Nanobody variants against a putative PIN-family toxin

The starting design is a 115-residue nanobody (VHH) that sets all three CDRs and some framework against helices and loops of its target, a putative PIN-family toxin component of a toxin-antitoxin system from Candidatus Beckwithbacteria. All structures and outcomes here are computed predictions, with no experiment behind them.

Target sequence: MTKRLPRLVLDTNVYISAFLFGGNADKCLDLAREGEINLIISSEILLELAEKLSGKFFWTEKDIVKVIRRIGDLATMVQPKQKLECALAGKADYLVTGDKKHLLVLKSFQGIKIINPAELLAISS

Starting design: EVQLVESGGGLVQAGESLRLSCAASGSISSARYVGWYRQPPGKQREGVAAINRLGINVYAESVKGRFAISKANAKNTVYLQMNSLRPEDTAVYYCKVEGPGGDYWGQGTQVTVSS

Modelled complex:
Amino acid sequence: MTKRLPRLVLDTNVYISAFLFGGNADKCLDLAREGEINLIISSEILLELAEKLSGKFFWTEKDIVKVIRRIGDLATMVQPKQKLECALAGKADYLVTGDKKHLLVLKSFQGIKIINPAELLAISS
Amino acid sequence: EVQLVESGGGLVQAGESLRLSCAASGSISSARYVGWYRQPPGKQREGVAAINRLGINVYAESVKGRFAISKANAKNTVYLQMNSLRPEDTAVYYCKVEGPGGDYWGQGTQVTVSS
Repeated sequence: MTKRLPRLVLDTNVYISAFLFGGNADKCLDLAREGEINLIISSEILLELAEKLSGKFFWTEKDIVKVIRRIGDLATMVQPKQKLECALAGKADYLVTGDKKHLLVLKSFQGIKIINPAELLAISS
Repeated sequence: EVQLVESGGGLVQAGESLRLSCAASGSISSARYVGWYRQPPGKQREGVAAINRLGINVYAESVKGRFAISKANAKNTVYLQMNSLRPEDTAVYYCKVEGPGGDYWGQGTQVTVSS
């Protein structure tokens, strides 16, 4: 082991994209599955994910529980309720998001780099 | 290393059904995603239906209740049953497989739904 693993927060829409459509979002989760990153999540991100899967995408409770359990196996839980606060509380190196309008334009915030899934894959490969 | 060949497209009238098939040249049992995408005329490619890594069948809102995805691992084939077709379902439909060896796309099959 050389150094501590990068600590990342993914926003809810990255999880949704991963579990609905795969692609770069799911490949970002593979980094956690392969032990290349420490994935940080809060109960608020999990709750938002469950609510969207149920209300917008009409997933069954059984399928939502599968997803929540899988994320729970991959990620470290922290308390704060918002994505930026979650990244700060988890001492994240990166916030991975698709929010071009509000978050990606910041590029960084208090030492946290804000990037999209394609950018994460480019630096991790 | 995996080649995907779609079949079953064609011209149909609104309300009719089609079944698309995607034959893979190799095993798809280890794939973490198998699915169908479509590109309507003049628009970006969009996801239609998939079986995700947890084995959950997922659908775009516009096709849920009308389309059904399935796979037959023994035949290395993915299917898309499309019922109650509408003119807005007109598109080139692509099969995609995501797996340990990489991501693979088929060349597409045209589906045209006339009113």

Numbering is sequential along each chain and follows no antibody scheme. The binder's Tyr33 lies along the target stretch Phe19 to Gly22 and hydrogen-bonds to its backbone, while binder Asn52, Tyr37 and Glu98 bond to the backbone of target Phe19, Phe21 and Gly23, respectively. In CDR2, Leu54, Ile56 and Val58 cover a hydrophobic patch that includes target Phe19, Leu20, Trp59 and Val67. Salt bridges join binder Arg32 to target Asp30, binder Arg53 to target Asp26 and Asp30, and binder Asp103 to target Lys27.

Every swap is in the binder. Each variant is made from and compared with the parent, the best design up to that point, and its swaps carry forward only if it ranks better.

1. The variant with p.Glu98Gln and p.Pro100Arg ranks worse. Glu98 bonds to the backbone of target Gly23 but sits near the like-charged Asp26, and Pro100 has no steady contact. Removing that repulsion looks favorable, yet the variant cannot be placed on the target with confidence, and the contacts do not explain why.

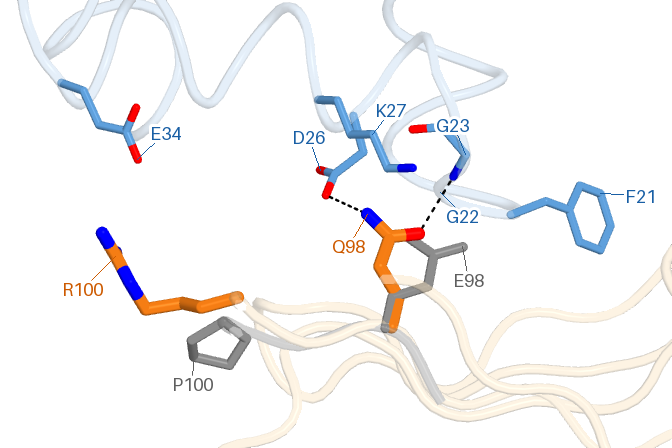
Swaps p.Glu98Gln and p.Pro100Arg with target Phe21 to Gly23, Asp26, Lys27 and Glu34; old side chains are gray, new ones orange and target residues blue. Throughout, dashed lines are the polar contacts of just the one model drawn; the text follows the consensus of the predictions, so the two can differ.

2. Pairing p.Val58Ile with p.Glu98Gln is predicted to be harmful. In the parent, Val58 rests against target Leu20 and Trp59, and Glu98 against target Gly22. Both swaps are conservative, but the binding mode becomes uncertain, and neither can be blamed alone.

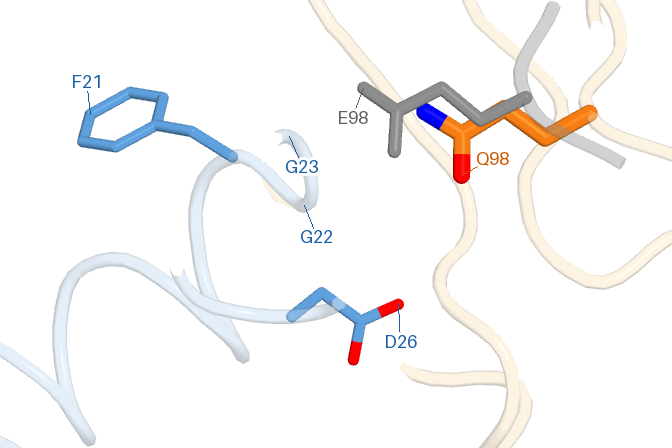
The p.Glu98Gln swap beside target Phe21, Gly22, Gly23 and Asp26.

3. With p.Arg32Trp and p.Val58Trp, the design ranks worse. No reliable placement emerges. Tryptophan cannot reproduce the salt bridge from Arg32 to target Asp30, and at position 58 it may be too bulky for the space beside target Leu20 and Trp59.

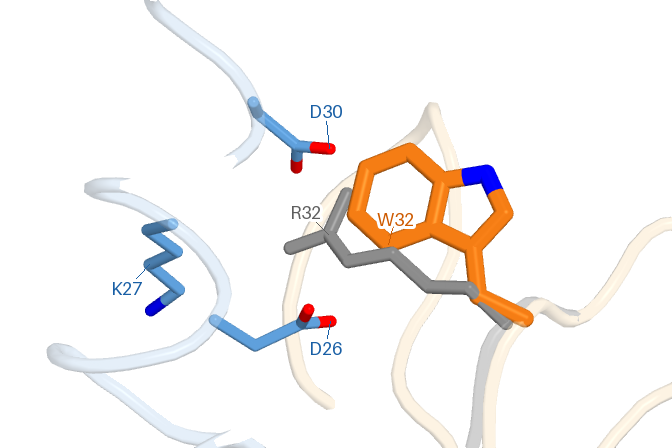
The p.Arg32Trp swap, laid onto the parent's pose, with target Asp26, Lys27 and Asp30.

4. Together, p.Tyr33Phe and p.Ile56Phe rank worse. The first removes a hydroxyl beside the backbone of target Ala18 to Gly22. The second puts a ring where isoleucine fits against target Trp59, Asp63 and Lys66. Lost hydrogen bonding or crowding could contribute, but the modelled complex is too uncertain to tell.

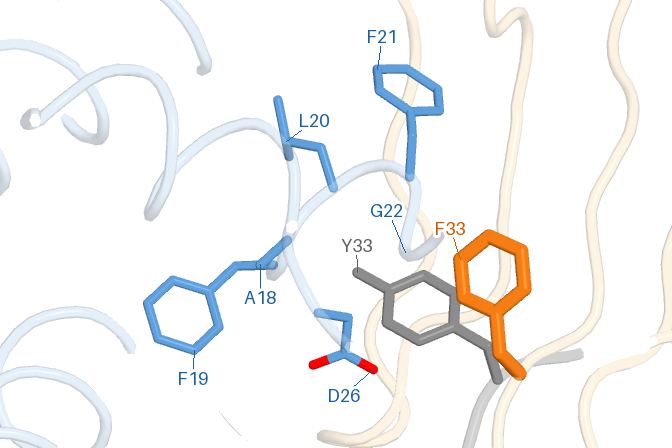
The p.Tyr33Phe swap with target Ala18 to Gly22 and Asp26.

5. The combination of p.Arg53Pro and p.Lys96Leu is predicted to be harmful. Arg53 bridges target Asp26 and Asp30, whereas Lys96 only grazes target Gly23. The variant has no dependable pose, plausibly because proline gives up those salt bridges and constrains CDR2.

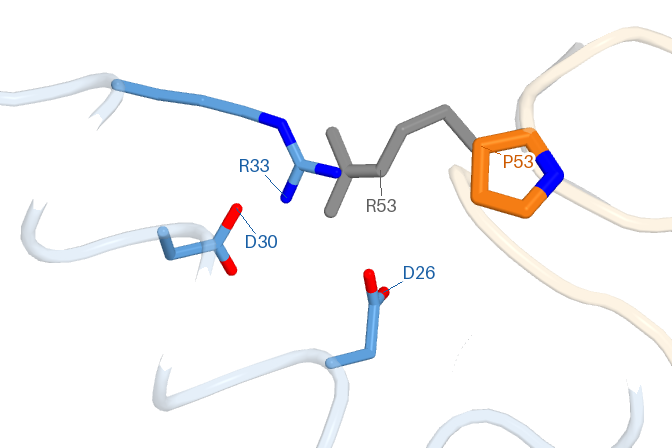
The p.Arg53Pro swap, laid onto the parent's pose, with target Asp26, Asp30 and Arg33.

6. The variant with p.Leu54Tyr and p.Pro100Arg ranks better and becomes the parent. Tyr54 keeps leucine's contacts with target Phe19, Lys66 and Val67 and also reaches Arg70. It hydrogen-bonds to target Arg33 and, through its own backbone, to Lys66. A ring with a polar tip seems suited to this hydrophobic patch rimmed by basic residues. Arg100 finds no steady partner, so tyrosine is the likelier contributor, though it is not tested alone.

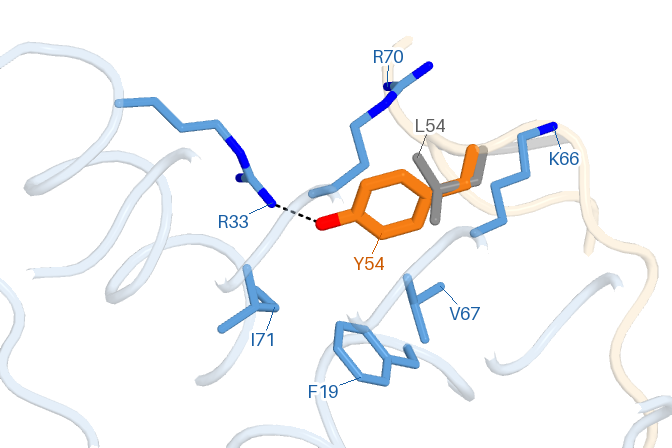
The p.Leu54Tyr swap among target Phe19, Arg33, Lys66, Val67, Arg70 and Ile71.

7. With p.Arg53Tyr and p.Asp103Gly, the ranking is far worse. The swaps remove the charges that pair with target Asp26 and Asp30 and with Lys27, respectively. That loss may be why the binder no longer settles convincingly on the target.

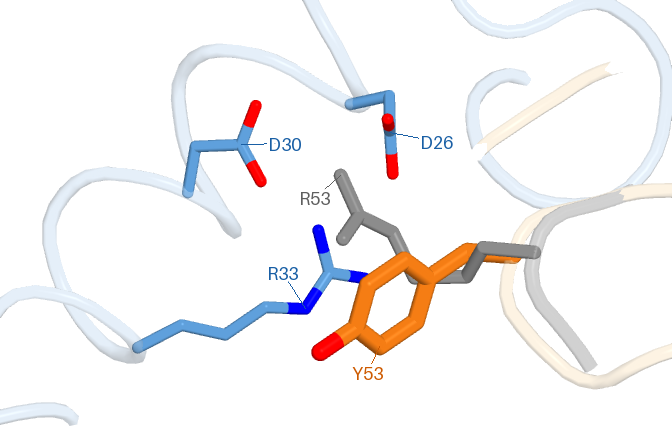
The p.Arg53Tyr swap with target Asp26, Asp30 and Arg33.

8. Combining p.Tyr33Leu and p.Val58Ile is predicted to be very harmful. In this parent, Tyr33 lies against target Leu20 to Gly22 and bonds to the Leu20 backbone, and Val58 also touches Leu20. Disturbing both neighbors of that residue at once might be the problem, but there is no trustworthy pose to confirm it.

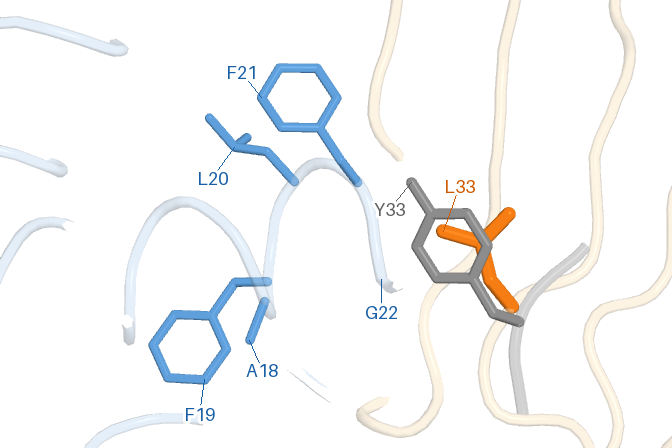
The p.Tyr33Leu swap with target Ala18 to Gly22.

9. The pair p.Ile56Thr and p.Val58Ile ranks far worse. Both parent residues lean on target Trp59, and the variant's placement is unreliable. Threonine is smaller and more polar than isoleucine, so it may cover that aromatic surface poorly.

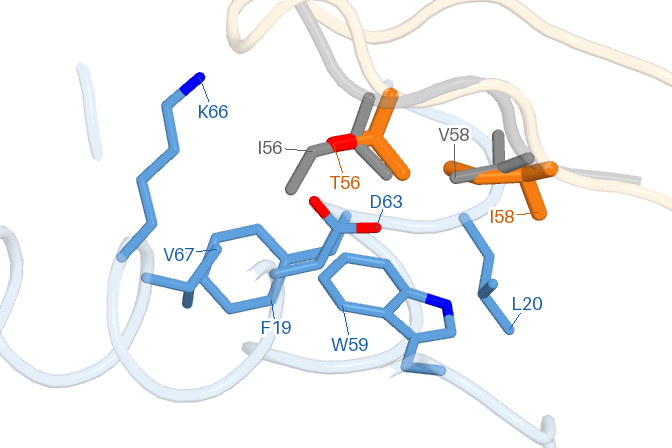
Swaps p.Ile56Thr and p.Val58Ile with target Phe19, Leu20, Trp59, Asp63, Lys66 and Val67.

10. A variant carrying p.Tyr59Glu and p.Lys96Val ranks worse. Neither position has a steady contact in the parent, and afterward Glu59 merely brushes target Leu20. Nearby, binder Ala60 meets target Phe21, binder Glu61 forms a salt bridge with target Lys56, and binder Lys64 trades its hydrogen bond to target Phe58 for packing. These shifts do not account for the decline.

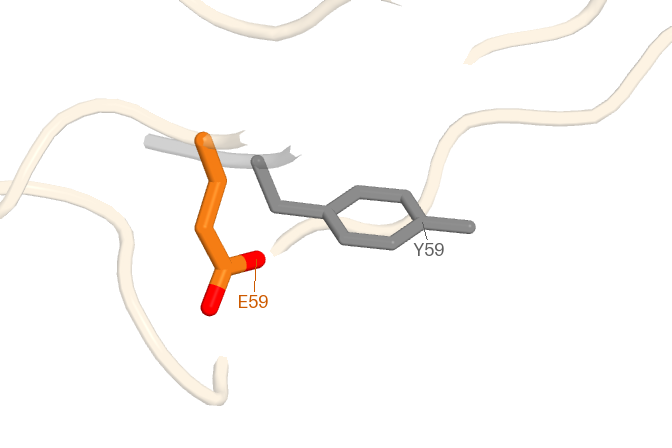
The p.Tyr59Glu swap, with no target residue close enough to be drawn.

11. The swaps p.Asn52Ser and p.Tyr59Lys are predicted to be strongly harmful together. Asn52 bonds to the backbone of target Phe19, while Tyr59 has no regular partner. Serine may be too short to keep that bond, although the variant's geometry is unresolved.

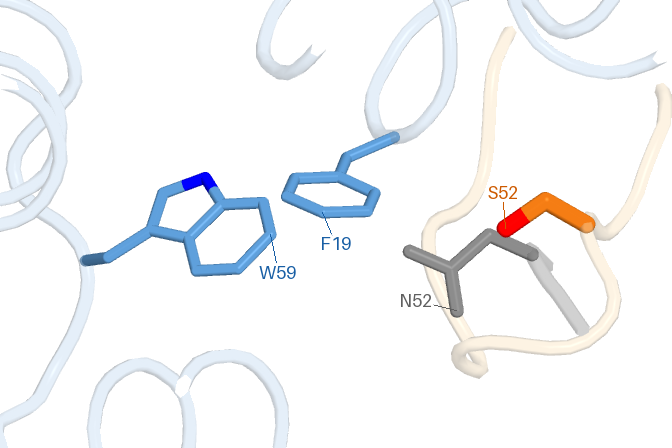
The p.Asn52Ser swap with target Phe19 and Trp59.

12. With p.Tyr33Leu and p.Glu98Gln, the design ranks far better and takes over as parent. Leu33 touches only target Phe21, giving up tyrosine's hydrogen bond. Gln98 keeps the bond to the target Gly23 backbone and adds one to that of Phe21; unlike a carboxylate, its amide can donate hydrogen bonds. Binder Arg32 now lies against target Gly22 and Asp26 and forms a salt bridge with the latter, while binder Lys64 and Asp103 lose their bonds to target Phe58 and Lys27. Each swap has ranked worse in other company, which suggests that they cooperate, perhaps because the smaller leucine makes room for Gln98 and Arg32.

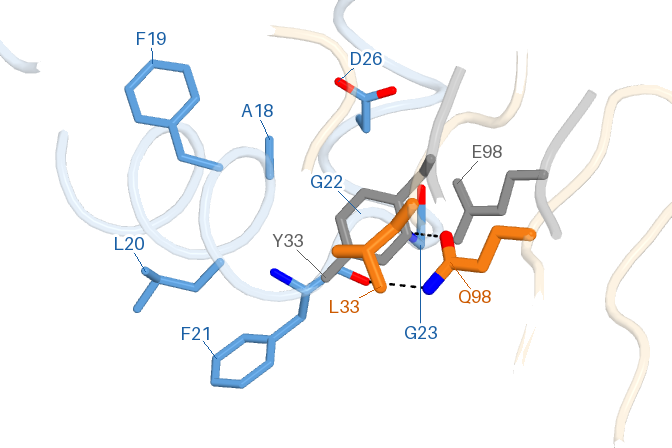
Swaps p.Tyr33Leu and p.Glu98Gln with target Ala18 to Gly23 and Asp26.

13. Adding p.Gly55Asp and p.Asn57Pro is predicted to be harmless, ranking about level with the parent, which stays. Neither original residue engages the target steadily. Asp55 only skims target Lys66 and Pro57 gains no partner, consistent with both being peripheral.

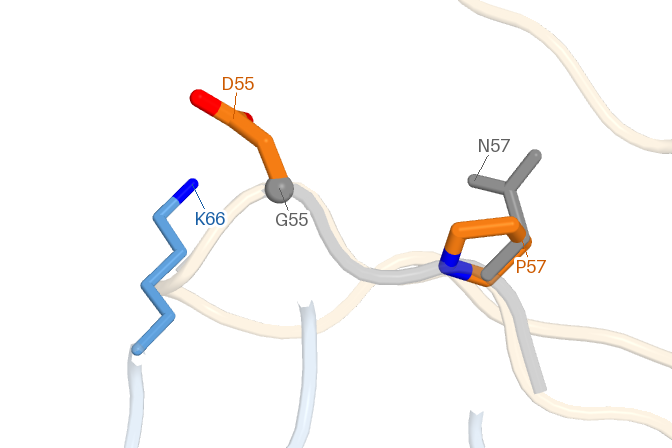
Swaps p.Gly55Asp and p.Asn57Pro with target Lys66.

14. The pair p.Val58Ile and p.Gly101Ser is predicted to be helpful, and both swaps carry forward. Ile58 touches target Leu20 but loses valine's contact with Trp59, and position 101 has no steady contact before or after. The contacts leave the gain unexplained. Ile58 also appears in variants 2, 8 and 9, so its value may depend on the rest of the binder.

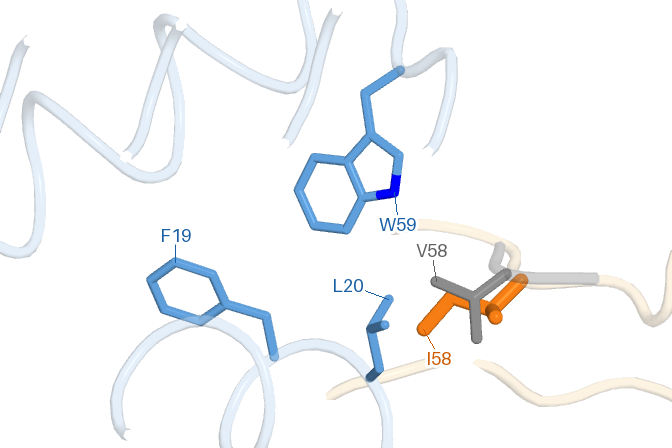
The p.Val58Ile swap with target Phe19, Leu20 and Trp59.

15. A variant with p.Tyr54Asp and p.Gln98Glu ranks far worse. Aspartate replaces the ring covering target Phe19, Val67 and Arg70, and glutamate replaces the amide bonded to the target Phe21 and Gly23 backbone. No clear binding mode remains, possibly because burying a negative charge is costly at either site.

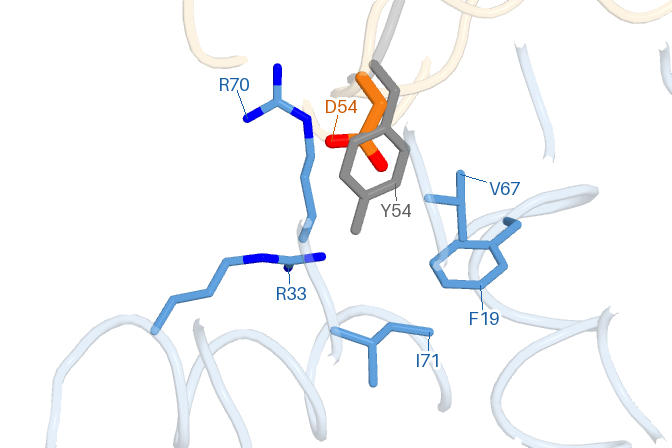
The p.Tyr54Asp swap among target Phe19, Arg33, Val67, Arg70 and Ile71.

16. Introducing p.Arg53Phe and p.Ile58Trp is predicted to be very harmful. Phenylalanine cannot keep arginine's salt bridges to target Asp26 and Asp30, and tryptophan may crowd target Leu20. Either could explain the poorly defined complex.

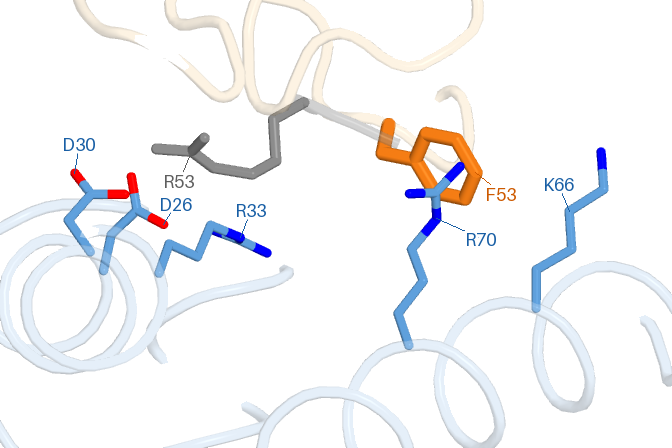
The p.Arg53Phe swap with target Asp26, Asp30, Arg33, Lys66 and Arg70.

17. Together, p.Ile56Val and p.Ile58Phe rank far worse. Val56 still touches target Trp59 and Asp63, and Phe58 reaches target Trp59 as well as Leu20. The backbone hydrogen bond to target Lys66 moves from binder Tyr54 to Gly55. This hints that CDR2 shifts, but the contacts alone do not explain so large a drop.

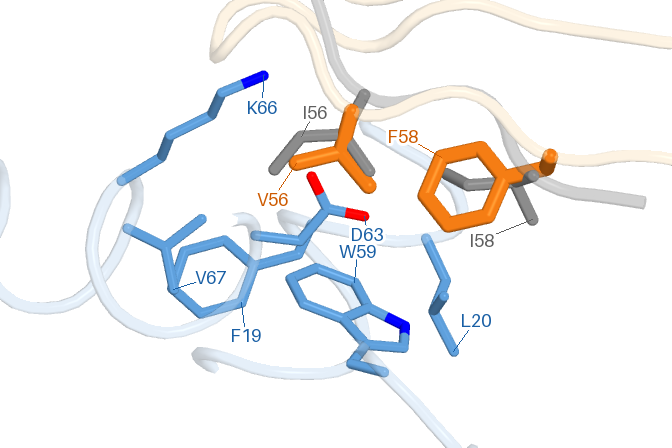
Swaps p.Ile56Val and p.Ile58Phe with target Phe19, Leu20, Trp59, Asp63, Lys66 and Val67.

18. The variant with p.Arg53Tyr and p.Arg100Asn ranks far worse. In this parent, Arg100 forms a salt bridge with target Glu34, alongside those from Arg53 to target Asp26 and Asp30. The variant cannot be positioned reliably, probably because it loses charge pairing along this acidic helix face.

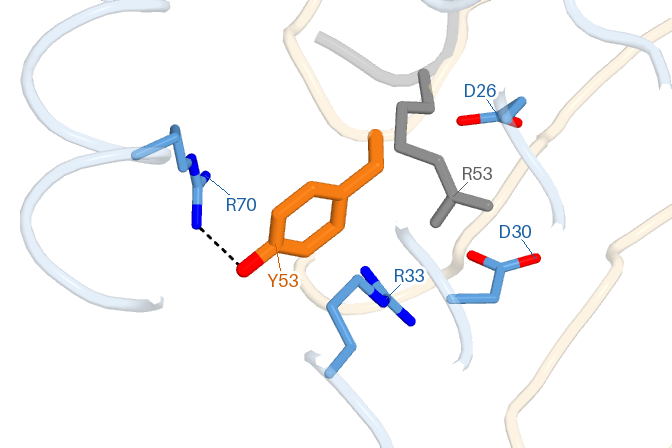
The p.Arg53Tyr swap with target Asp26, Asp30, Arg33 and Arg70.

The best design overall is variant 14, which carries p.Tyr33Leu, p.Leu54Tyr, p.Val58Ile, p.Glu98Gln, p.Pro100Arg and p.Gly101Ser. It ranks far better than the start, and its interface is predicted with confidence.

Final design: EVQLVESGGGLVQAGESLRLSCAASGSISSARLVGWYRQPPGKQREGVAAINRYGINIYAESVKGRFAISKANAKNTVYLQMNSLRPEDTAVYYCKVQGRSGDYWGQGTQVTVSS

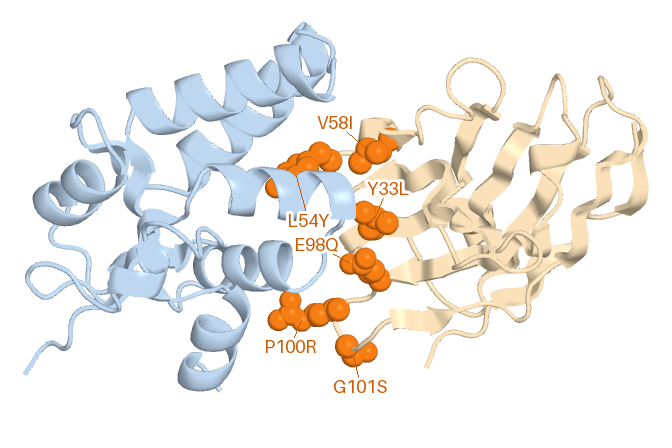
The whole final complex, target pale blue and binder pale orange, with side chains that differ from the start as orange spheres.

Against this target, the predictions favor positive charge facing its Asp26, Asp30 and Glu34, supplied by binder Arg32, Arg53 and Arg100. Every variant that replaces one of these arginines ranks worse, though always with a second swap present. The target backbone from Phe19 to Gly23 appears to suit neutral amides, binder Asn52 and Gln98, with Gln98 favored in the company of Leu33.

On the target's hydrophobic patch, the predictions favor binder Tyr54, which both covers nonpolar surface and bonds to the basic rim, and medium-sized aliphatic side chains at binder positions 56 and 58, isoleucine in the best design. Binder positions 55 and 57 look tolerant. On the evidence of paired swaps, the things to avoid in the binder are aromatic bulk at 56 or 58, a smaller side chain at 52 or 56, an acid at 54, and loss of the arginines that face the acidic helix.